Mutations in a nanobody designed against ribosomal protein bL33m

The starting design is a 126-residue nanobody that sits with its CDR2 and CDR3 loops against the β-strands of large ribosomal subunit protein bL33m from Neoptera. All structures and binding effects described here are predicted rather than measured. Residues are numbered sequentially along each chain, not by an antibody scheme.

Target: MFLTNVLLKKAKSKMIMVLMESVVSGHQCMKIRERLADKLEFIRFDPYIQQDSLYKERKKIRSIKSS

Starting design: QVQLVESGGGLVQAGGSLRLSCAASGRTSSIQVMGWFRQAPGKEREIVGAIRWSSGFTYYADSVRGRVTISRDYAQNTVYLQMNSLKPEDTAVYYCAASERPGEFPVGLPEFYDYWGQGTQVTVSS

Predicted structure:
């Protein structure tokens, strides 16, 4: 028995690409998270200030296909 | 492996202060982030704050910002949570947590912390 491409396309993407922004410098980066997950906050190196900063999610950019 | 033991909890009146301690033992050189979470009855565990061990960068949740300070004692592998101006809504079990994950770290997500203490109760009376 063979699965068709239609059945494979039924698996809707659960991931989104979001824009993350440093609360200090406004430096931006992109992250992928599950669509229904809470908005991200993370600590990372901020190249504009050359030290760690908190990044917060600013907006959704696009949905990511399962691949 | 790493063990975490919290201490310093107790009963305090509103407006009071407490200092919580979390002593890490075992393979502590692998720790990259230490954090404090709390869980009030009937609520989900929530981040209070965290510290990146290498840089000393501190994060505080909005609900406690300005009232808490996280500090570390590198020689004793201990992290502290100083809580001031305590409110009844701060009543919860406070958990110490640690992560070995380097690099970019999603600070408020409990699933990214590898080790957890058993918790210490903080009760703030009105």
């Amino acid at each position: 028995m063979f699965l068709t491409n239609v059945l494979l396309k039924k698996a809707k993407s659960k991931m989104i690409m979001v824009l993350m922004e440093s609360v200090v410098s406004g430096h931006q980066c992109m992250k992928i998270r599950e669509r229904l997950a809470d908005k991200l906050e993370f600590i990372r190196f901020d190249p504009y200030i050359q030290q760690d900063s908190l990044y917060k999610e600013r907006k959704k950019i696009r949905s990511i296909k399962s691949s | 492996q790493v063990q975490l033991v919290e201490s310093g909890g107790g009963l305090v009146q509103a407006g009071g202060s407490l200092r919580l301690s979390c002593a890490a033992s075992g393979r502590t050189s692998s720790i990259q982030v230490m954090g404090w979470f709390r869980q009030a009855p009937g609520k989900e565990r929530e981040i209070v704050g965290a510290i990146r061990w290498s840089s000393g960068f501190t994060y505080y949740a909005d609900s406690v910002r300005g009232r808490v300070t996280i500090s570390r004692d590198y020689a004793q592998n201990t992290v502290y949570l100083q809580m001031n101006s305590l409110k009844p809504e701060d009543t919860a079990v406070y958990y110490c947590a640690a992560s070995e994950r380097p690099g970019e770290f999603p600070v408020g997500l409990p699933e990214f912390y590898d080790y957890w203490g058993q918790g210490t109760q903080v009760t703030v009376s009105s």

In CDR3, Phe105 and Val107 form backbone-to-backbone hydrogen bonds with target Ile43 and Glu41, respectively. Beside them, Glu104 makes salt bridges with target Lys31 and Arg44, and Pro106 rests against target Phe42. In CDR2, Arg52 and Ser55 engage target Asp52, while Phe57 and Tyr59 together cover target Glu41, Ile43 and Asp52 to Leu54. Each trial mutates the template, meaning the best design so far.

Trial 1. Phe105→Ile + Phe112→Tyr changes the residue whose backbone bonds to target Ile43 and another that makes no lasting target contact. The variant ranks worse and is set aside. It cannot be placed reliably on the target, so contacts do not show which mutation is responsible.

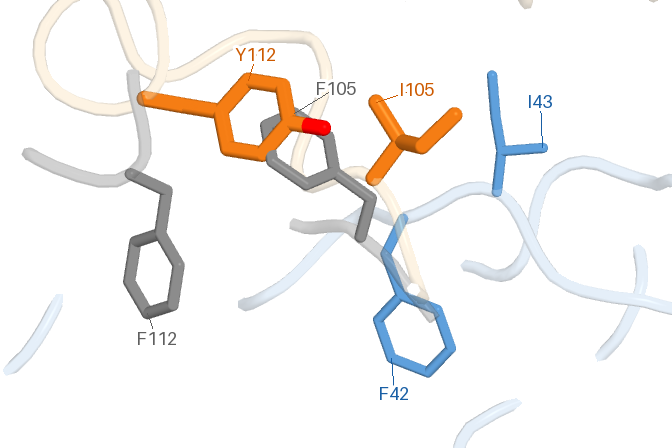
Phe105→Ile + Phe112→Tyr, with old side chains in gray, new ones in orange, and target Phe42 and Ile43 in blue. Only one of the repeated predictions is pictured each time, with dashes for its possible hydrogen bonds; the description keeps to bonds found in a majority of the models.

Trial 2. Glu104→Asp + Pro106→Tyr + Pro110→Leu shortens the acid paired with target Lys31 and Arg44, replaces the proline on target Phe42, and alters a noncontacting position. This design ranks better and becomes the template. Asp104 keeps both salt bridges and now touches Phe42, as does Tyr106, while Leu110 stays off the target. Phe105 gains contact with target Ile43, although Phe57 loses target Leu54 and Val107 loses its backbone bond. Closer packing around Phe42 may explain the net gain.

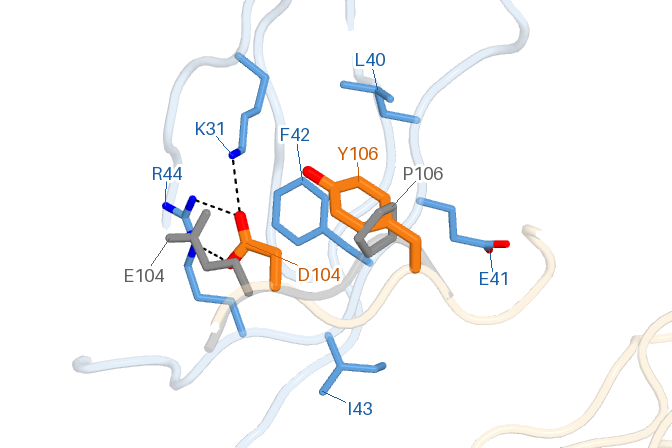
Glu104→Asp + Pro106→Tyr beside target Lys31, Phe42 and Arg44.

Trial 3. Asp104→Leu + Tyr106→Asn replaces the acid bridging target Lys31 and Arg44 and the ring against target Phe42. The pair is expected to hurt greatly, and no dependable binding mode emerges. Losing charge pairing and aromatic packing together is a plausible cause.

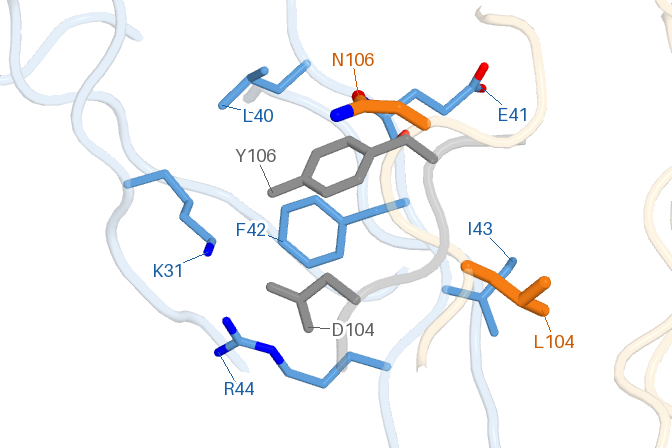
Asp104→Leu + Tyr106→Asn overlaid on the template's pose, near target Lys31, Phe42 and Arg44.

Trial 4. Ser55→Tyr + Phe105→Trp enlarges the residues that hydrogen-bond to target Asp52 and the Ile43 backbone, respectively. The result ranks far worse, with its position on the target uncertain. Either larger ring might crowd the interface.

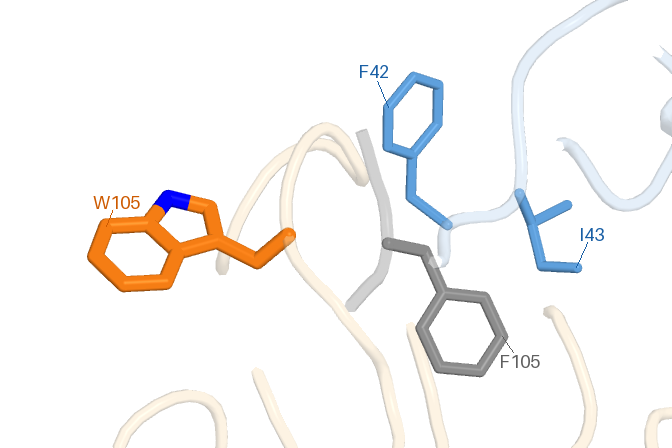
Phe105→Trp overlaid on the template's pose, near target Phe42 and Ile43.

Trial 5. Gln32→Asn shortens a CDR1 amide that has no persistent partner on the target. The ranking is essentially unchanged, and the template keeps Gln32. Asn32 also lacks a partner, which probably explains the indifference.

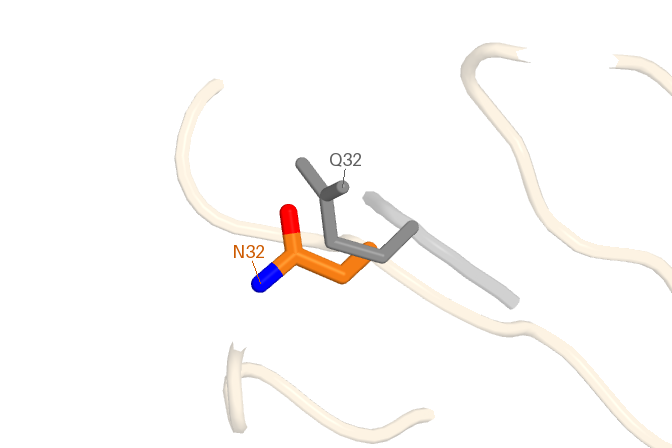
Gln32→Asn, with no target residue close enough to draw.

Trial 6. Phe57→Trp + Phe105→His + Tyr106→Phe exchanges three rings: the first lies over target Ile43, Asp52 and Ser53, the second against Ile43, and the third against Phe42. Together the mutations are expected to hurt substantially. The complex is too uncertain to assign contacts, but aromatic character alone is apparently not enough at these positions.

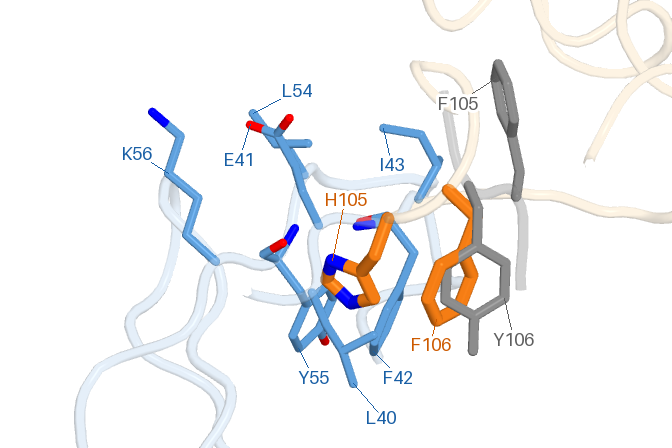
Phe105→His + Tyr106→Phe overlaid on the template's pose, near target Leu40 to Ile43.

Trial 7. Phe57→Trp + Phe105→Met + Tyr106→Trp alters the same residues around target Ile43 and Phe42, introducing two indoles and a flexible chain. The variant ranks far worse and finds no clear placement. Trp57 is shared with trial 6 and may be too bulky, though neither trial isolates it.

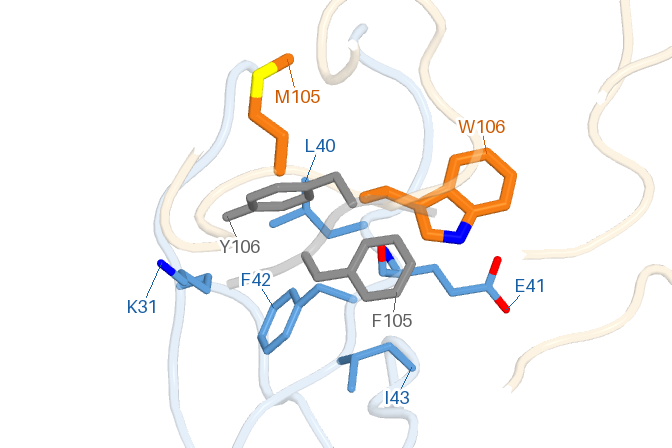
Phe105→Met + Tyr106→Trp overlaid on the template's pose, near target Lys31, Phe42 and Ile43.

Trial 8. Tyr59→Asp puts a short acid in place of the ring lying against target Glu41 and Leu54. This single mutation is expected to hurt severely, and it leaves the binding geometry unresolved. Aspartate probably gives up the packing while bringing a like charge close to Glu41.

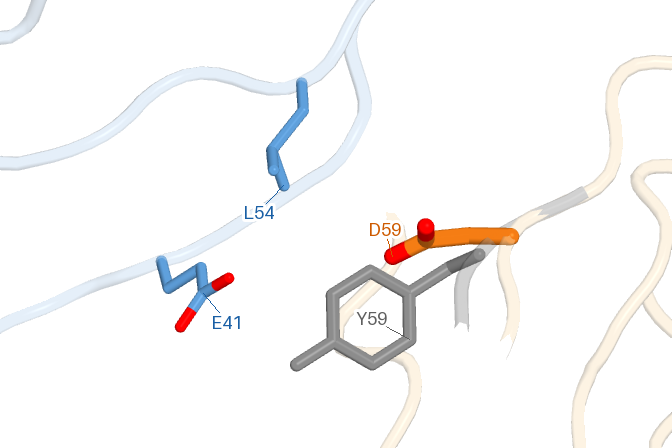
Tyr59→Asp beside target Glu41 and Leu54.

Trial 9. Gly103→Tyr + Phe105→Tyr adds a ring where glycine only grazes target Ile43, and a hydroxyl to the ring already against that residue. The design ranks far worse, without a trustworthy model of the complex. The loop may need glycine's flexibility, or the hydroxyl may suit its nonpolar neighbor poorly.

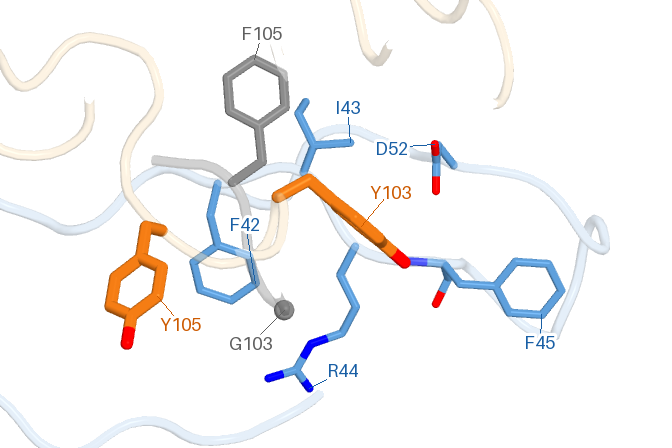
Gly103→Tyr + Phe105→Tyr overlaid on the template's pose, near target Phe42 to Phe45 and Asp52.

Trial 10. Arg52→Gln + Phe57→Asp + Gly103→Ala changes three neighbors of target Ile43, including the arginine that bonds to its backbone and pairs with target Asp52. A far worse ranking follows, and the new contacts cannot be established. Removing a positive charge while adding a negative one near Asp52 is likely to be unfavorable.

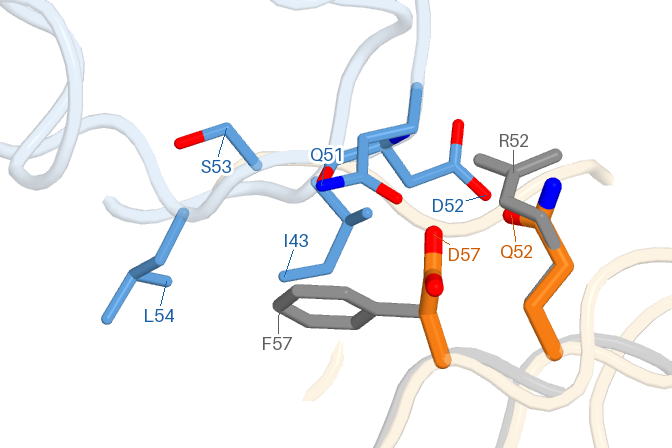
Arg52→Gln + Phe57→Asp overlaid on the template's pose, near target Ile43, Asp52 and Ser53.

Trial 11. Phe57→Val + Asp104→Phe + Tyr106→Gln replaces the rings over target Ile43 and Phe42, along with the acid paired with target Lys31 and Arg44. The combination is expected to hurt greatly and has no well-defined position on the target. Lost packing and lost salt bridges could both contribute.

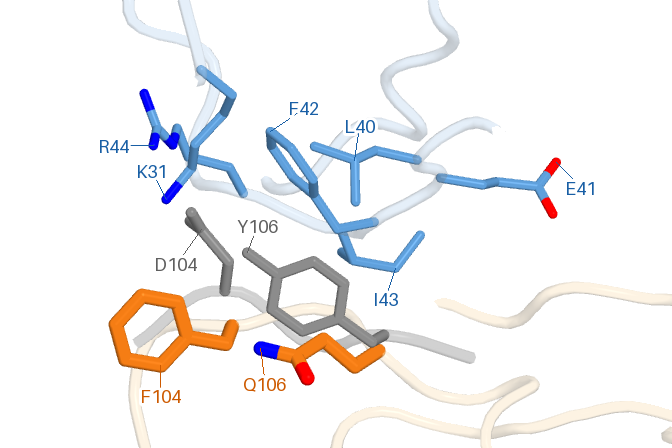
Asp104→Phe + Tyr106→Gln overlaid on the template's pose, near target Lys31, Phe42 and Arg44.

Trial 12. Asp104→Phe exchanges the partner of target Lys31 and Arg44 for a neutral ring. It ranks far worse, again without a reliable placement, so this mutation suffices for a large loss. The site appears to favor a negative charge over a hydrophobic group, despite nearby target Phe42.

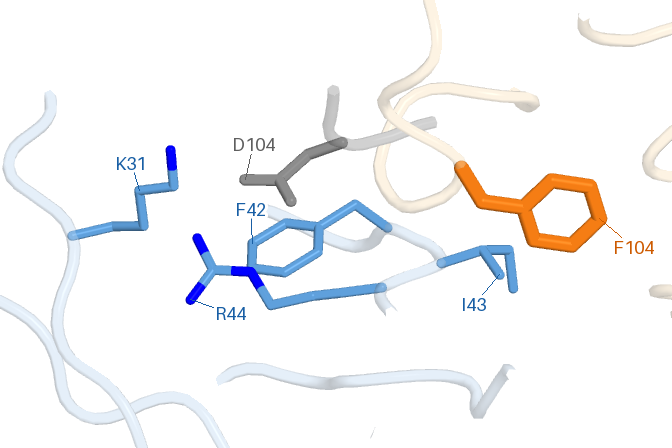
Asp104→Phe overlaid on the template's pose, near target Lys31, Phe42 and Arg44.

Trial 13. Ser55→Glu + Asp104→Gly replaces the serine bonded to target Asp52 and removes the side chain bridging target Lys31 and Arg44. The variant ranks worse. It sits differently, with Glu55 touching target Leu54 and forming a salt bridge with Lys56, and the Gly104 backbone bonding to target Glu21. Repulsion from Asp52 and loss of the original salt bridges may drive the move.

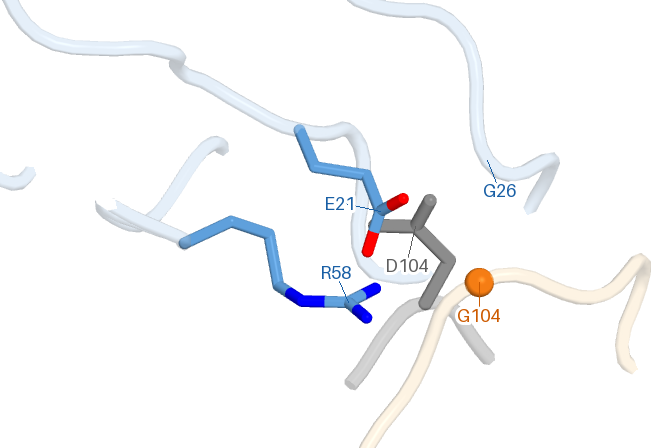
Asp104→Gly with the old binder overlaid on the new pose, near target Glu21, Gly26 and Arg58.

Trial 14. Phe57→Asn + Tyr106→Ser substitutes small polar residues for the rings covering target Ile43 and Phe42. These mutations are expected to hurt heavily, and no convincing complex results. At least one of the two broad packing surfaces seems to be important.

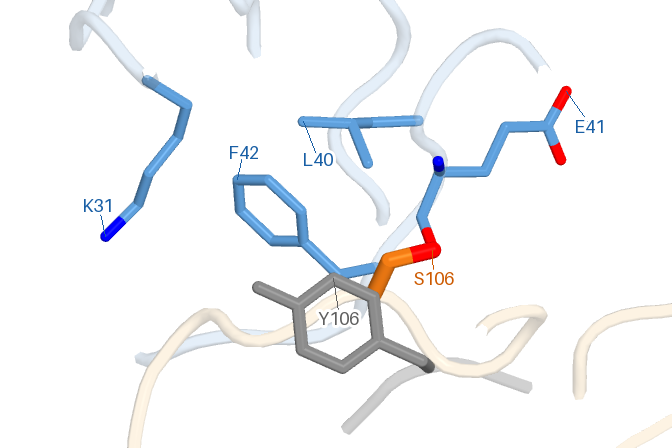
Tyr106→Ser beside target Lys31 and Leu40 to Phe42.

Trial 15. Phe105→Val + Glu111→Ser shrinks the residue against target Ile43 and removes an acid that has no regular target contact. The design ranks far better and replaces the trial 2 template. Val105 retains both the backbone bond and the packing with Ile43, and Ser111 stays out of contact. The contacts therefore do not explain the gain, and neither mutation can be credited alone, particularly since the similar Ile105 was part of a worse variant in trial 1.

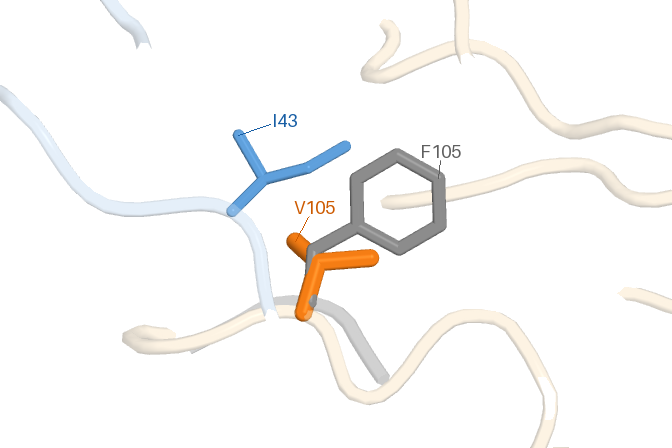
Phe105→Val beside target Ile43.

Trial 16. Val33→Ala trims a CDR1 side chain that does not consistently reach the target. The mutation is expected to help and is carried forward. Ala33 also stays off the target, but Val107 regains its backbone bond with target Glu41. The effect is probably indirect, perhaps through the way CDR3 settles.

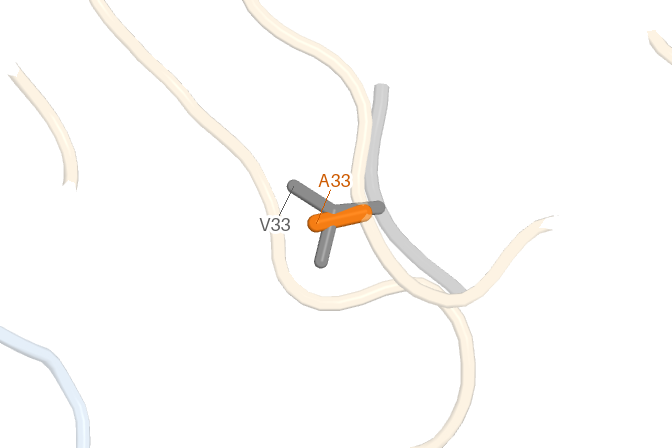
Val33→Ala, with no target residue close enough to draw.

The best design is that of trial 16, which carries Val33→Ala + Glu104→Asp + Phe105→Val + Pro106→Tyr + Pro110→Leu + Glu111→Ser. It ranks far better than the start, and its interface is predicted with confidence.

Final design: QVQLVESGGGLVQAGGSLRLSCAASGRTSSIQAMGWFRQAPGKEREIVGAIRWSSGFTYYADSVRGRVTISRDYAQNTVYLQMNSLKPEDTAVYYCAASERPGDVYVGLLSFYDYWGQGTQVTVSS

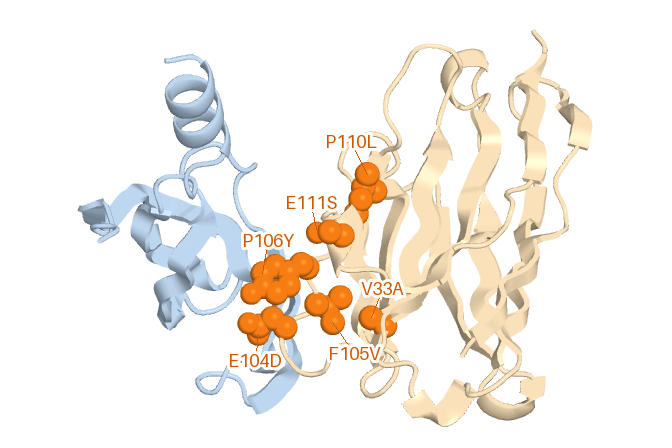
The final complex, with the target in pale blue, the binder in pale orange, and side chains that differ from the start as orange spheres.

The predictions favor a binder that pairs its CDR3 backbone, at positions 105 and 107, with target Ile43 and Glu41. Valine serves at both in the best design. Position 104 calls for an acid facing target Lys31 and Arg44. Tyrosine suits position 106, where it finally covers target Leu40 and Phe42 and hydrogen-bonds to Lys31. In CDR2, the favored arrangement keeps Arg52 and Ser55 as partners for target Asp52, Phe57 over target Ile43, and Tyr59 against target Glu41 and Leu54. Outside the interface, alanine is preferred to valine at position 33.

The clearest things to avoid are phenylalanine at binder position 104 and aspartate at 59, each tested alone. Combined mutations also argue, less directly, against other uncharged residues at 104, polar nonaromatic residues at 57 or 106, tryptophan at 57, and added bulk at 55 or 103.